# A nanobody against deoxyxylulose-5-phosphate synthase

The target is a protein from Actinomycetes annotated as deoxyxylulose-5-phosphate synthase, and the sequence used here may be a single domain of it. The site has two parts: a helical face where arginines lie among nonpolar residues, and a neighbouring region, mostly loops, with several acidic side chains.

Target sequence: MPHRFAHVCLDCRISLKLARYDERGGERGHRCPRCREALVCAGDAFAAPPRRDVDAWRVVGALLAAGVDFRQACCGCGPGYRPRTLREVRERTERARRTGEPLGRALRTPQAARVPMAKVA

The binder is a nanobody (VHH) of 119 residues, which starts as: QVQLQESGGGLVQAGGSLRLSCAASGYLKIPQSVGWYRQAPGKEREFVAAIDIVEITYYADSVKGRFTISRDNAKNTVYLQMNSLKPEDTAVYYCAAEKIGPYGTETYWGQGTQVTVSS

Predicted structure:
């Protein structure tokens, strides 16, 4: 069986596991069954949020727009760190602005251990 | 078919205010970001302001503190409040929406609205 990837409709907040590639090795196009718009491949390690969780789906949209998808990092390890909340996205976006770091890298970075704030004046 | 419609442009005296609106319909009702660009005669189109799907706002340095972008999700409309207008703000203002598709992020443009700031 061909390897299946999650394909999402951000507008309808749904995910479908579908073949990514056609018989020629090209990426296969898929359409949302609800709104008929083209689906976006999210990766093979994507766990869809509940449809009612609008904020979680906004996070997914922000990640995909930044080129951050949910492909396996290694065999069975999942995709690695991904923000799950709007706050996590905002914090990493602001860090990328301040430091000049590429946004995609910032979004893949878990919070680093910090020097305790009481000692930094 | 037009899915972004700008309005609110016009002629205003220096120091005055205008509020631009960008109404989205159809495919563009839930974009990853919506923003404003402007193009003055003889110049390249330049970024003005944007608001993304997580509601982070972005401003060009030339407009920070004078312009405010906001979104009304119920009306699928983004607003640009322009205060303390200067003659150099004179331009055609374009609404632009970014939406992720199967081959990456795509940008969709409105037709533009003229803003003219007189001395």
């Amino acid at each position: 069986m061909p390897h299946r990837f999650a394909h999402v409709c951000l507008d309808c907040r749904i995910s479908l596991k579908l073949a990514r590639y056609d018989e020629r090795g090209g990426e296969r196009g898929h359409r949302c069954p609800r709104c008929r718009e083209a689906l976006v491949c999210a990766g093979d390690a994507f766990a869809a949020p509940p449809r009612r969780d609008v904020d979680a789906w906004r996070v997914v949209g922000a990640l995909l727009a930044a080129g951050v998808d949910f492909r396996q990092a290694c065999c069975g390890c999942g995709p690695g760190y991904r923000p799950r909340t709007l706050r996590e996205v905002r914090e990493r976006t602001e860090r990328a602005r301040r430091t000049g770091e590429p946004l995609g890298r910032a979004l893949r970075t878990p919070q680093a251990a910090r020097v305790p704030m009481a000692k930094v004046a | 078919q037009v899915q972004l419609q700008e309005s609110g442009g016009g002629l205003v005296q220096a120091g005055g205010s205008l509020r631009l609106s960008c109404a989205a319909s159809g495919y563009l009702k839930i974009p990853q970001s919506v923003g404003w660009y402007r193009q003055a005669p003889g110049k390249e189109r330049e970024f003005v302001a944007a608001i993304d799907i997580v509601e982070i706002t972005y401003y060009a340095d030339s407009v920070k503190g004078r312009f405010t972008i906001s979104r009304d999700n119920a009306k699928n409309t983004v607003y640009l409040q322009m205060n303390s207008l200067k003659p150099e703000d004179t331009a055609v203002y374009y609404c632009a929406a970014e939406k992720i598709g199967p081959y990456g992020t795509e940008t969709y443009w409105g037709q533009g609205t003229q803003v003219t700031v007189s001395s």

Residues are numbered sequentially along each chain, not by an antibody scheme. All structures and binding effects described here are predicted by computation, and none is measured. Each step makes one mutation in the incumbent, meaning the best design so far, and compares the variant with it.

## The helical face and the loop around target D11

What does V54E do in the binder's CDR2, where the valine rests against target L86 and V89 and makes a backbone hydrogen bond to target R90?

Predicted affinity falls steeply, and the starting design remains the incumbent. The variant cannot be placed on the target with confidence, so its contacts are unknown. A likely reason is that glutamate brings a longer, charged side chain into a nonpolar spot, where shedding its water is costly.

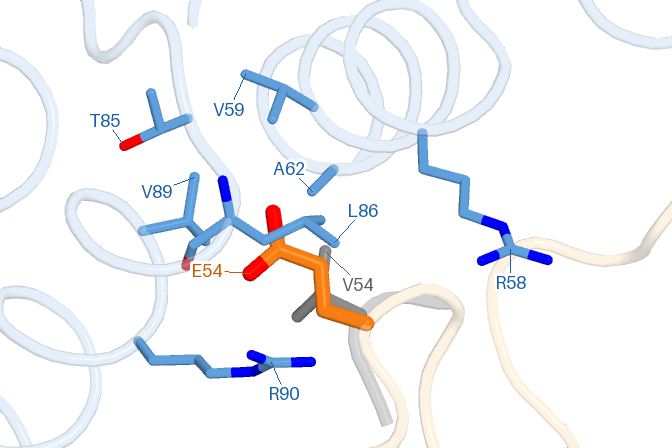
V54E laid onto the incumbent's pose near target R58, A62, L86, V89 and R90, with the old side chain in gray, the new one in orange and target residues in blue. These views use one predicted model apiece and draw its polar contacts as dashes; some don't hold up in repeat predictions, and the text doesn't count them.

How does I30S fare in CDR1, where the isoleucine lies against target D11?

It is predicted to be harmless but no help, and is not kept. The serine only grazes D11, while binder I56 picks up a contact with target R97. A nonpolar side chain beside an aspartate probably contributes little in this pose, leaving little to lose.

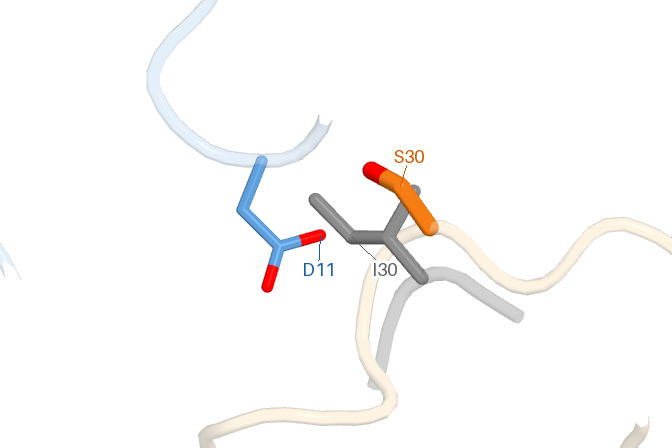
I30S beside target D11.

## CDR2 and the helical arginines

Binder E55 only brushes target R90, so what happens when E55D shortens it by one carbon?

Predicted affinity rises, and the variant becomes the incumbent. The aspartate forms salt bridges with target R58 and R90. Since the charge is unchanged, the gain probably comes from geometry: the shorter side chain seems to hold its carboxylate where the arginines can reach it, with less flexibility to give up.

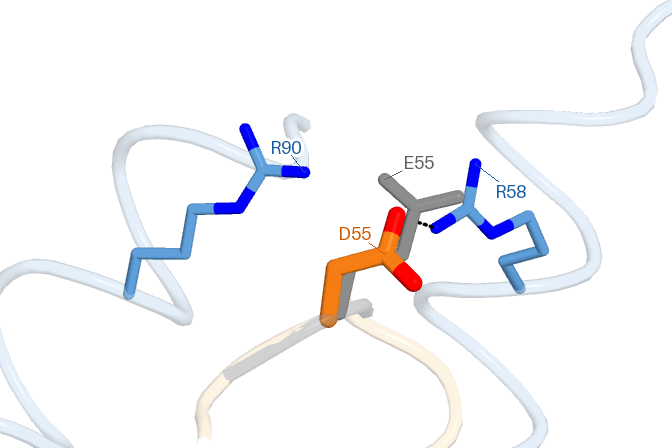
E55D with target R58 and R90.

What comes of V54F, with the valine now touching target L86, V89 and R90 and still making its backbone hydrogen bond to R90?

This mutation is predicted to weaken binding greatly, so valine stays. No reliable bound arrangement emerges for the variant. Phenylalanine is nonpolar like valine, which suggests that matching the chemistry is not enough and that the ring is too large for the space.

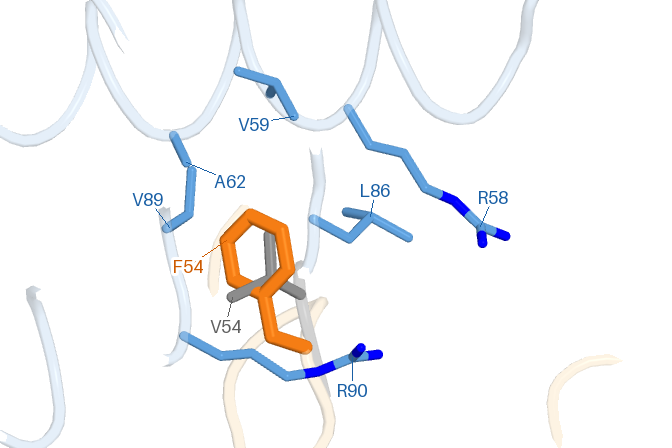
V54F among target R58, V59, A62, L86, V89 and R90.

And V54W, which puts tryptophan in place of that same valine against target L86, V89 and R90?

It underperforms in silico by a wide margin and is dropped. Here too the binder's placement is too uncertain for contacts to be read. The fused rings plausibly hold CDR2 away from the helices, which would also endanger the backbone hydrogen bond.

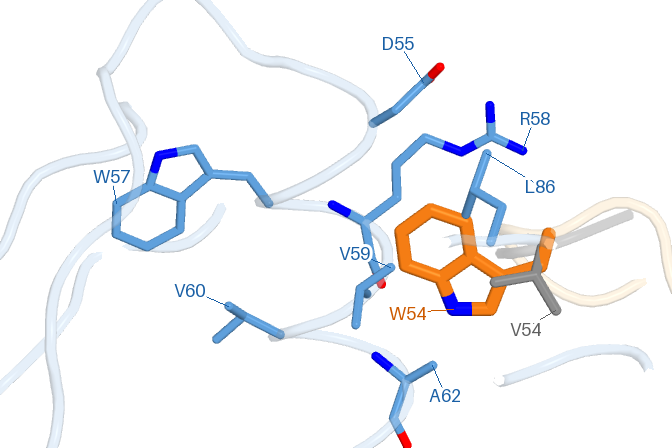
V54W laid onto the incumbent's pose, near target W57, R58, V59, A62 and L86.

Binder I56 leans on target R90 and T93; what is the effect of I56N?

Predicted affinity falls, and isoleucine is retained. Asparagine makes only glancing contact with those two residues, and neighbouring binder T57 loses its backbone hydrogen bond to target R97. Isoleucine probably covers the nonpolar stem of the arginine and the methyl group of the threonine, steadying this stretch of CDR2 as a polar side chain of similar size cannot.

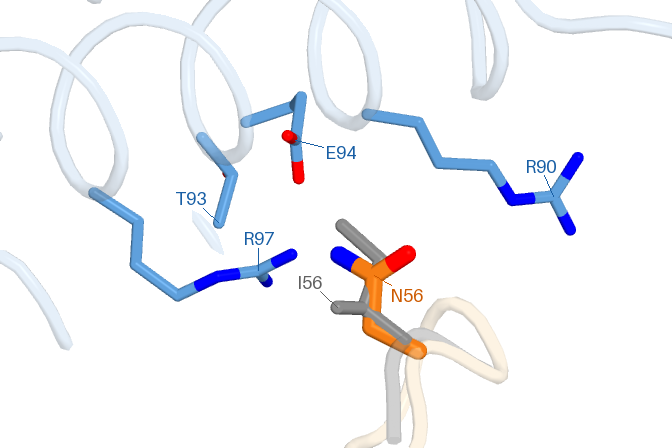
I56N with target R90, T93, E94 and R97.

What about T57L, at a binder residue whose contact is a backbone hydrogen bond to target R97?

The variant outperforms the incumbent in silico and replaces it, so the design now carries E55D+T57L. Leucine keeps the same hydrogen bond and adds no contact, so the contacts do not explain the gain. An effect on the binder's own local conformation is one possibility.

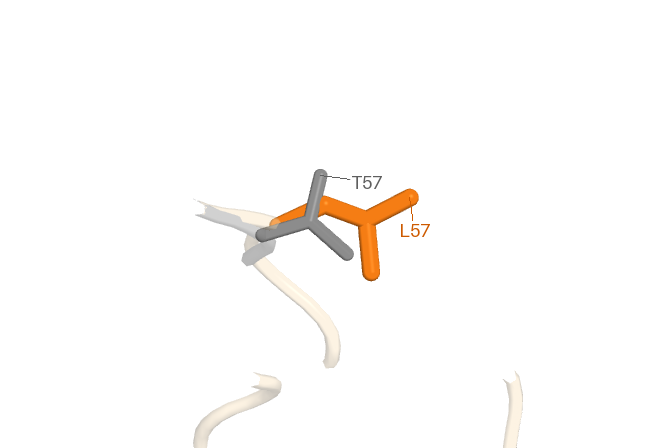
T57L, with no target residue close enough to be drawn.

## CDR3 and CDR1 between the target's loops and helices

Does P102A matter in CDR3, where the proline sits against target A38?

Predicted affinity is essentially unchanged, and proline stays. Alanine lightly touches target A38 and L39. Neither the closer contact of proline nor the backbone restraint of its ring appears to be essential here.

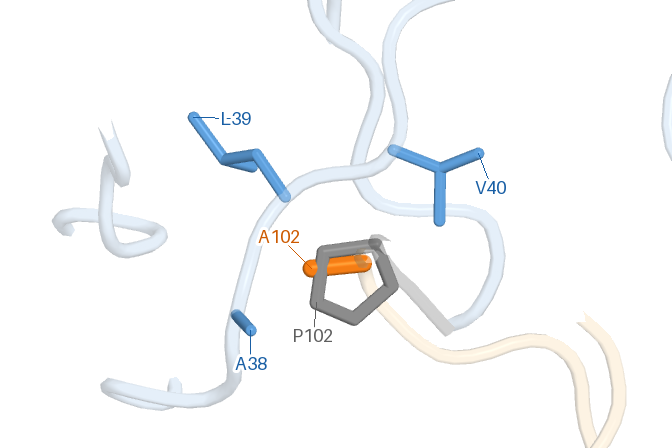
P102A near target A38, L39 and V40.

In CDR1, Q32 contacts target A65; how does Q32K compare?

It is predicted to strengthen binding, and the incumbent becomes E55D+T57L+Q32K. Lysine still contacts A65, but the surrounding interface shifts. Binder L28 and K29 gain backbone hydrogen bonds to target D11, and binder Y27 gains a contact with target C35. In exchange, the salt bridges from binder D55 to target R90 and from binder K99 to target D11 are lost, as is the contact of binder I100 with target V40. The benefit may come from a better seating of CDR1, since the lysine forms no salt bridge with the target itself.

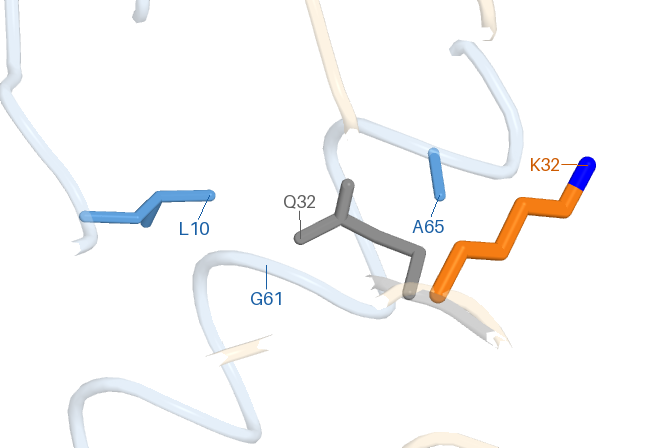
Q32K with target L10, G61 and A65.

What follows from G101R, which adds a long, positive side chain where a CDR3 glycine scarcely reaches target V40?

The variant performs on a par with the incumbent in silico and is not carried forward. Arginine forms a salt bridge with target E37, binder K99 regains its bridge to target D11, and binder Y103 lies against target E27 and hydrogen-bonds to it. These polar contacts may only just repay the cost of displacing water and ordering flexible side chains.

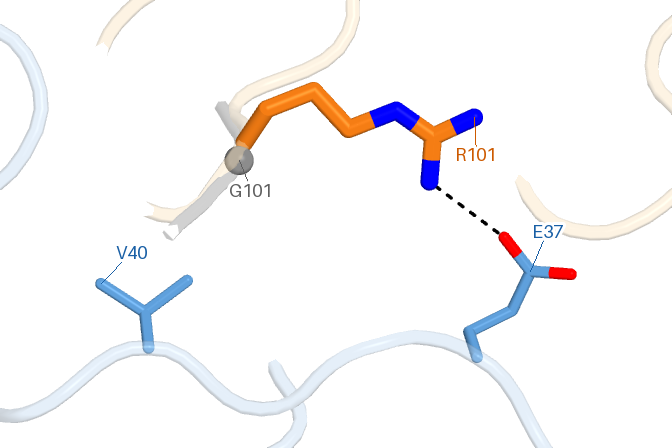
G101R with target E37 and V40.

Binder K29 touches target D11 and makes a backbone hydrogen bond to it; does K29R change anything?

The swap is predicted to be harmless, without benefit, and lysine remains. Arginine makes the same contacts. That seems reasonable, because the positive charge is preserved and a backbone bond needs no particular side chain.

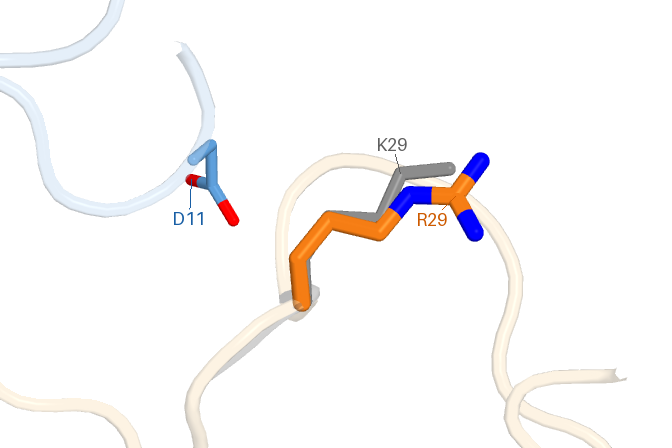
K29R beside target D11.

## The target's C35 to E37 loop, L86 to R90 helix and E27 loop

What does Y27F do by removing the hydroxyl from the CDR1 tyrosine that rests on target C35 and E37?

Predicted affinity holds steady, and the incumbent stands. Phenylalanine touches the same two residues, suggesting that the hydroxyl adds little.

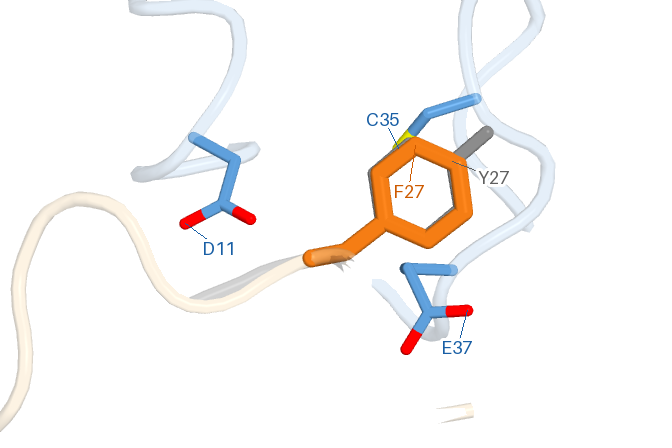
Y27F with target D11, C35 and E37.

How does V54Y fare, given the valine's contacts with target L86, V89 and R90 and its backbone hydrogen bond to R90?

It is predicted to be very harmful and is discarded. The modelled complex is too uncertain to show what tyrosine touches. Glutamate, phenylalanine, tryptophan and tyrosine differ in chemistry but are all larger than valine, so lack of room is the simplest explanation for them all.

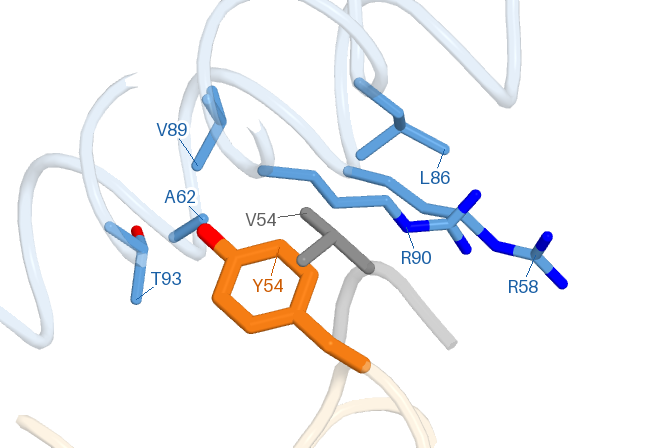
V54Y among target R58, A62, L86, V89, R90 and T93.

What if Y27R replaces the ring lying on target C35 and E37 with a positive side chain?

Binding is predicted to be about as strong as before, so tyrosine stays. Arginine contacts both residues but forms no salt bridge with E37. It may simply supply a similar surface, and opposite charges that are close need not pair.

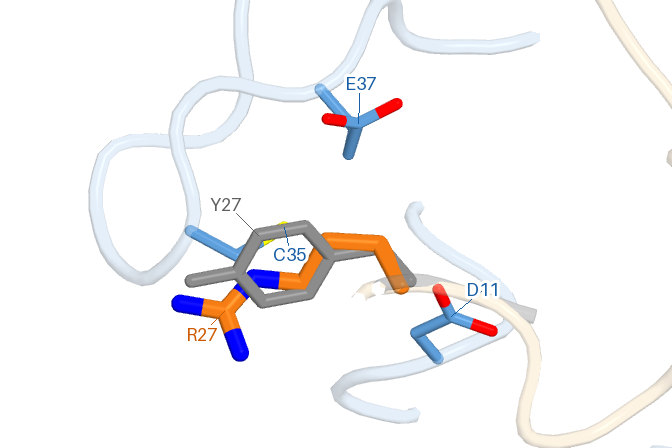
Y27R with target D11, C35 and E37.

And Y27M, which trades the same tyrosine against target C35 and E37 for a flexible, nonpolar chain?

It roughly matches the incumbent in silico and is not adopted. Methionine keeps both contacts and also reaches target D11. With aromatic, charged and nonpolar residues faring alike, this position seems to accept a range of sizeable side chains.

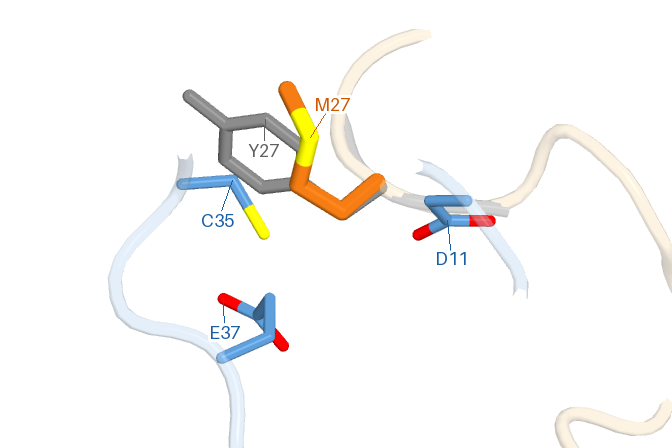
Y27M with target D11, C35 and E37.

Binder Y103 in CDR3 just skims target E27 and G29; what does Y103W bring?

Predicted affinity barely moves, and the incumbent is unchanged. Tryptophan makes only faint contact with E27. The position probably lies too near the rim of the interface for a larger ring to bury useful surface.

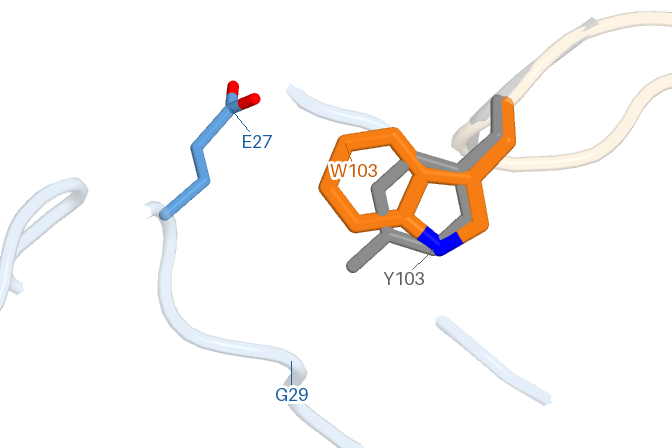
Y103W near target E27 and G29.

## The interface as a whole

The best design of the series is E55D+T57L+Q32K, which far outperforms the starting design in silico and has a confidently predicted interface.

Its sequence is: QVQLQESGGGLVQAGGSLRLSCAASGYLKIPKSVGWYRQAPGKEREFVAAIDIVDILYYADSVKGRFTISRDNAKNTVYLQMNSLKPEDTAVYYCAAEKIGPYGTETYWGQGTQVTVSS

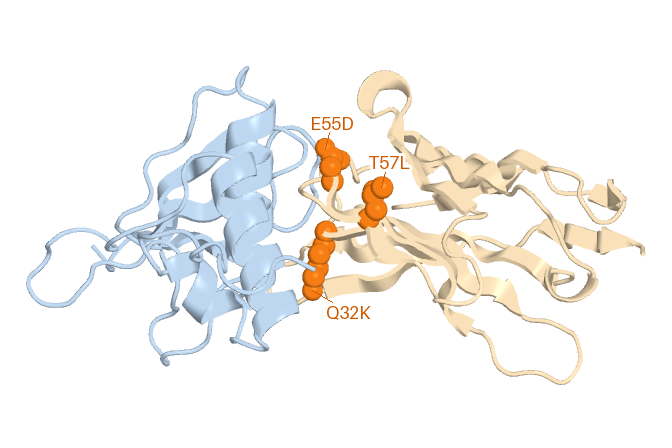
The whole final complex, with the target in pale blue, the binder in pale orange and the side chains of E55D+T57L+Q32K as orange spheres.

What does this target want from a binder?

The predictions favor a closely fitted CDR2 on the helical face. Binder position 54 does best with compact, nonpolar valine against target L86, V89 and R90. At position 55, short, acidic aspartate is preferred to glutamate and pairs with target R58 in the final model. Position 56 favors nonpolar isoleucine along target R90, T93 and E94, and leucine is preferred to threonine at 57, for reasons the contacts leave open.

In CDR1, the predictions favor lysine at 32, beside target A65, which comes with backbone hydrogen bonds from binder L28 and K29 to target D11. Binder positions 27, 29, 101, 102 and 103 tolerate the mutations tried without gaining from them. Position 30 also tolerates serine in the starting design, but in the final model binder I30 lies against target L10, W57 and R58, so that tolerance may not carry over.

The predictions argue against a bulky or long, charged residue at binder position 54 and against polar asparagine at 56. They also caution against judging a design by added contacts alone, since the extra salt bridges that G101R brings to the target's acidic loops leave predicted affinity where it was.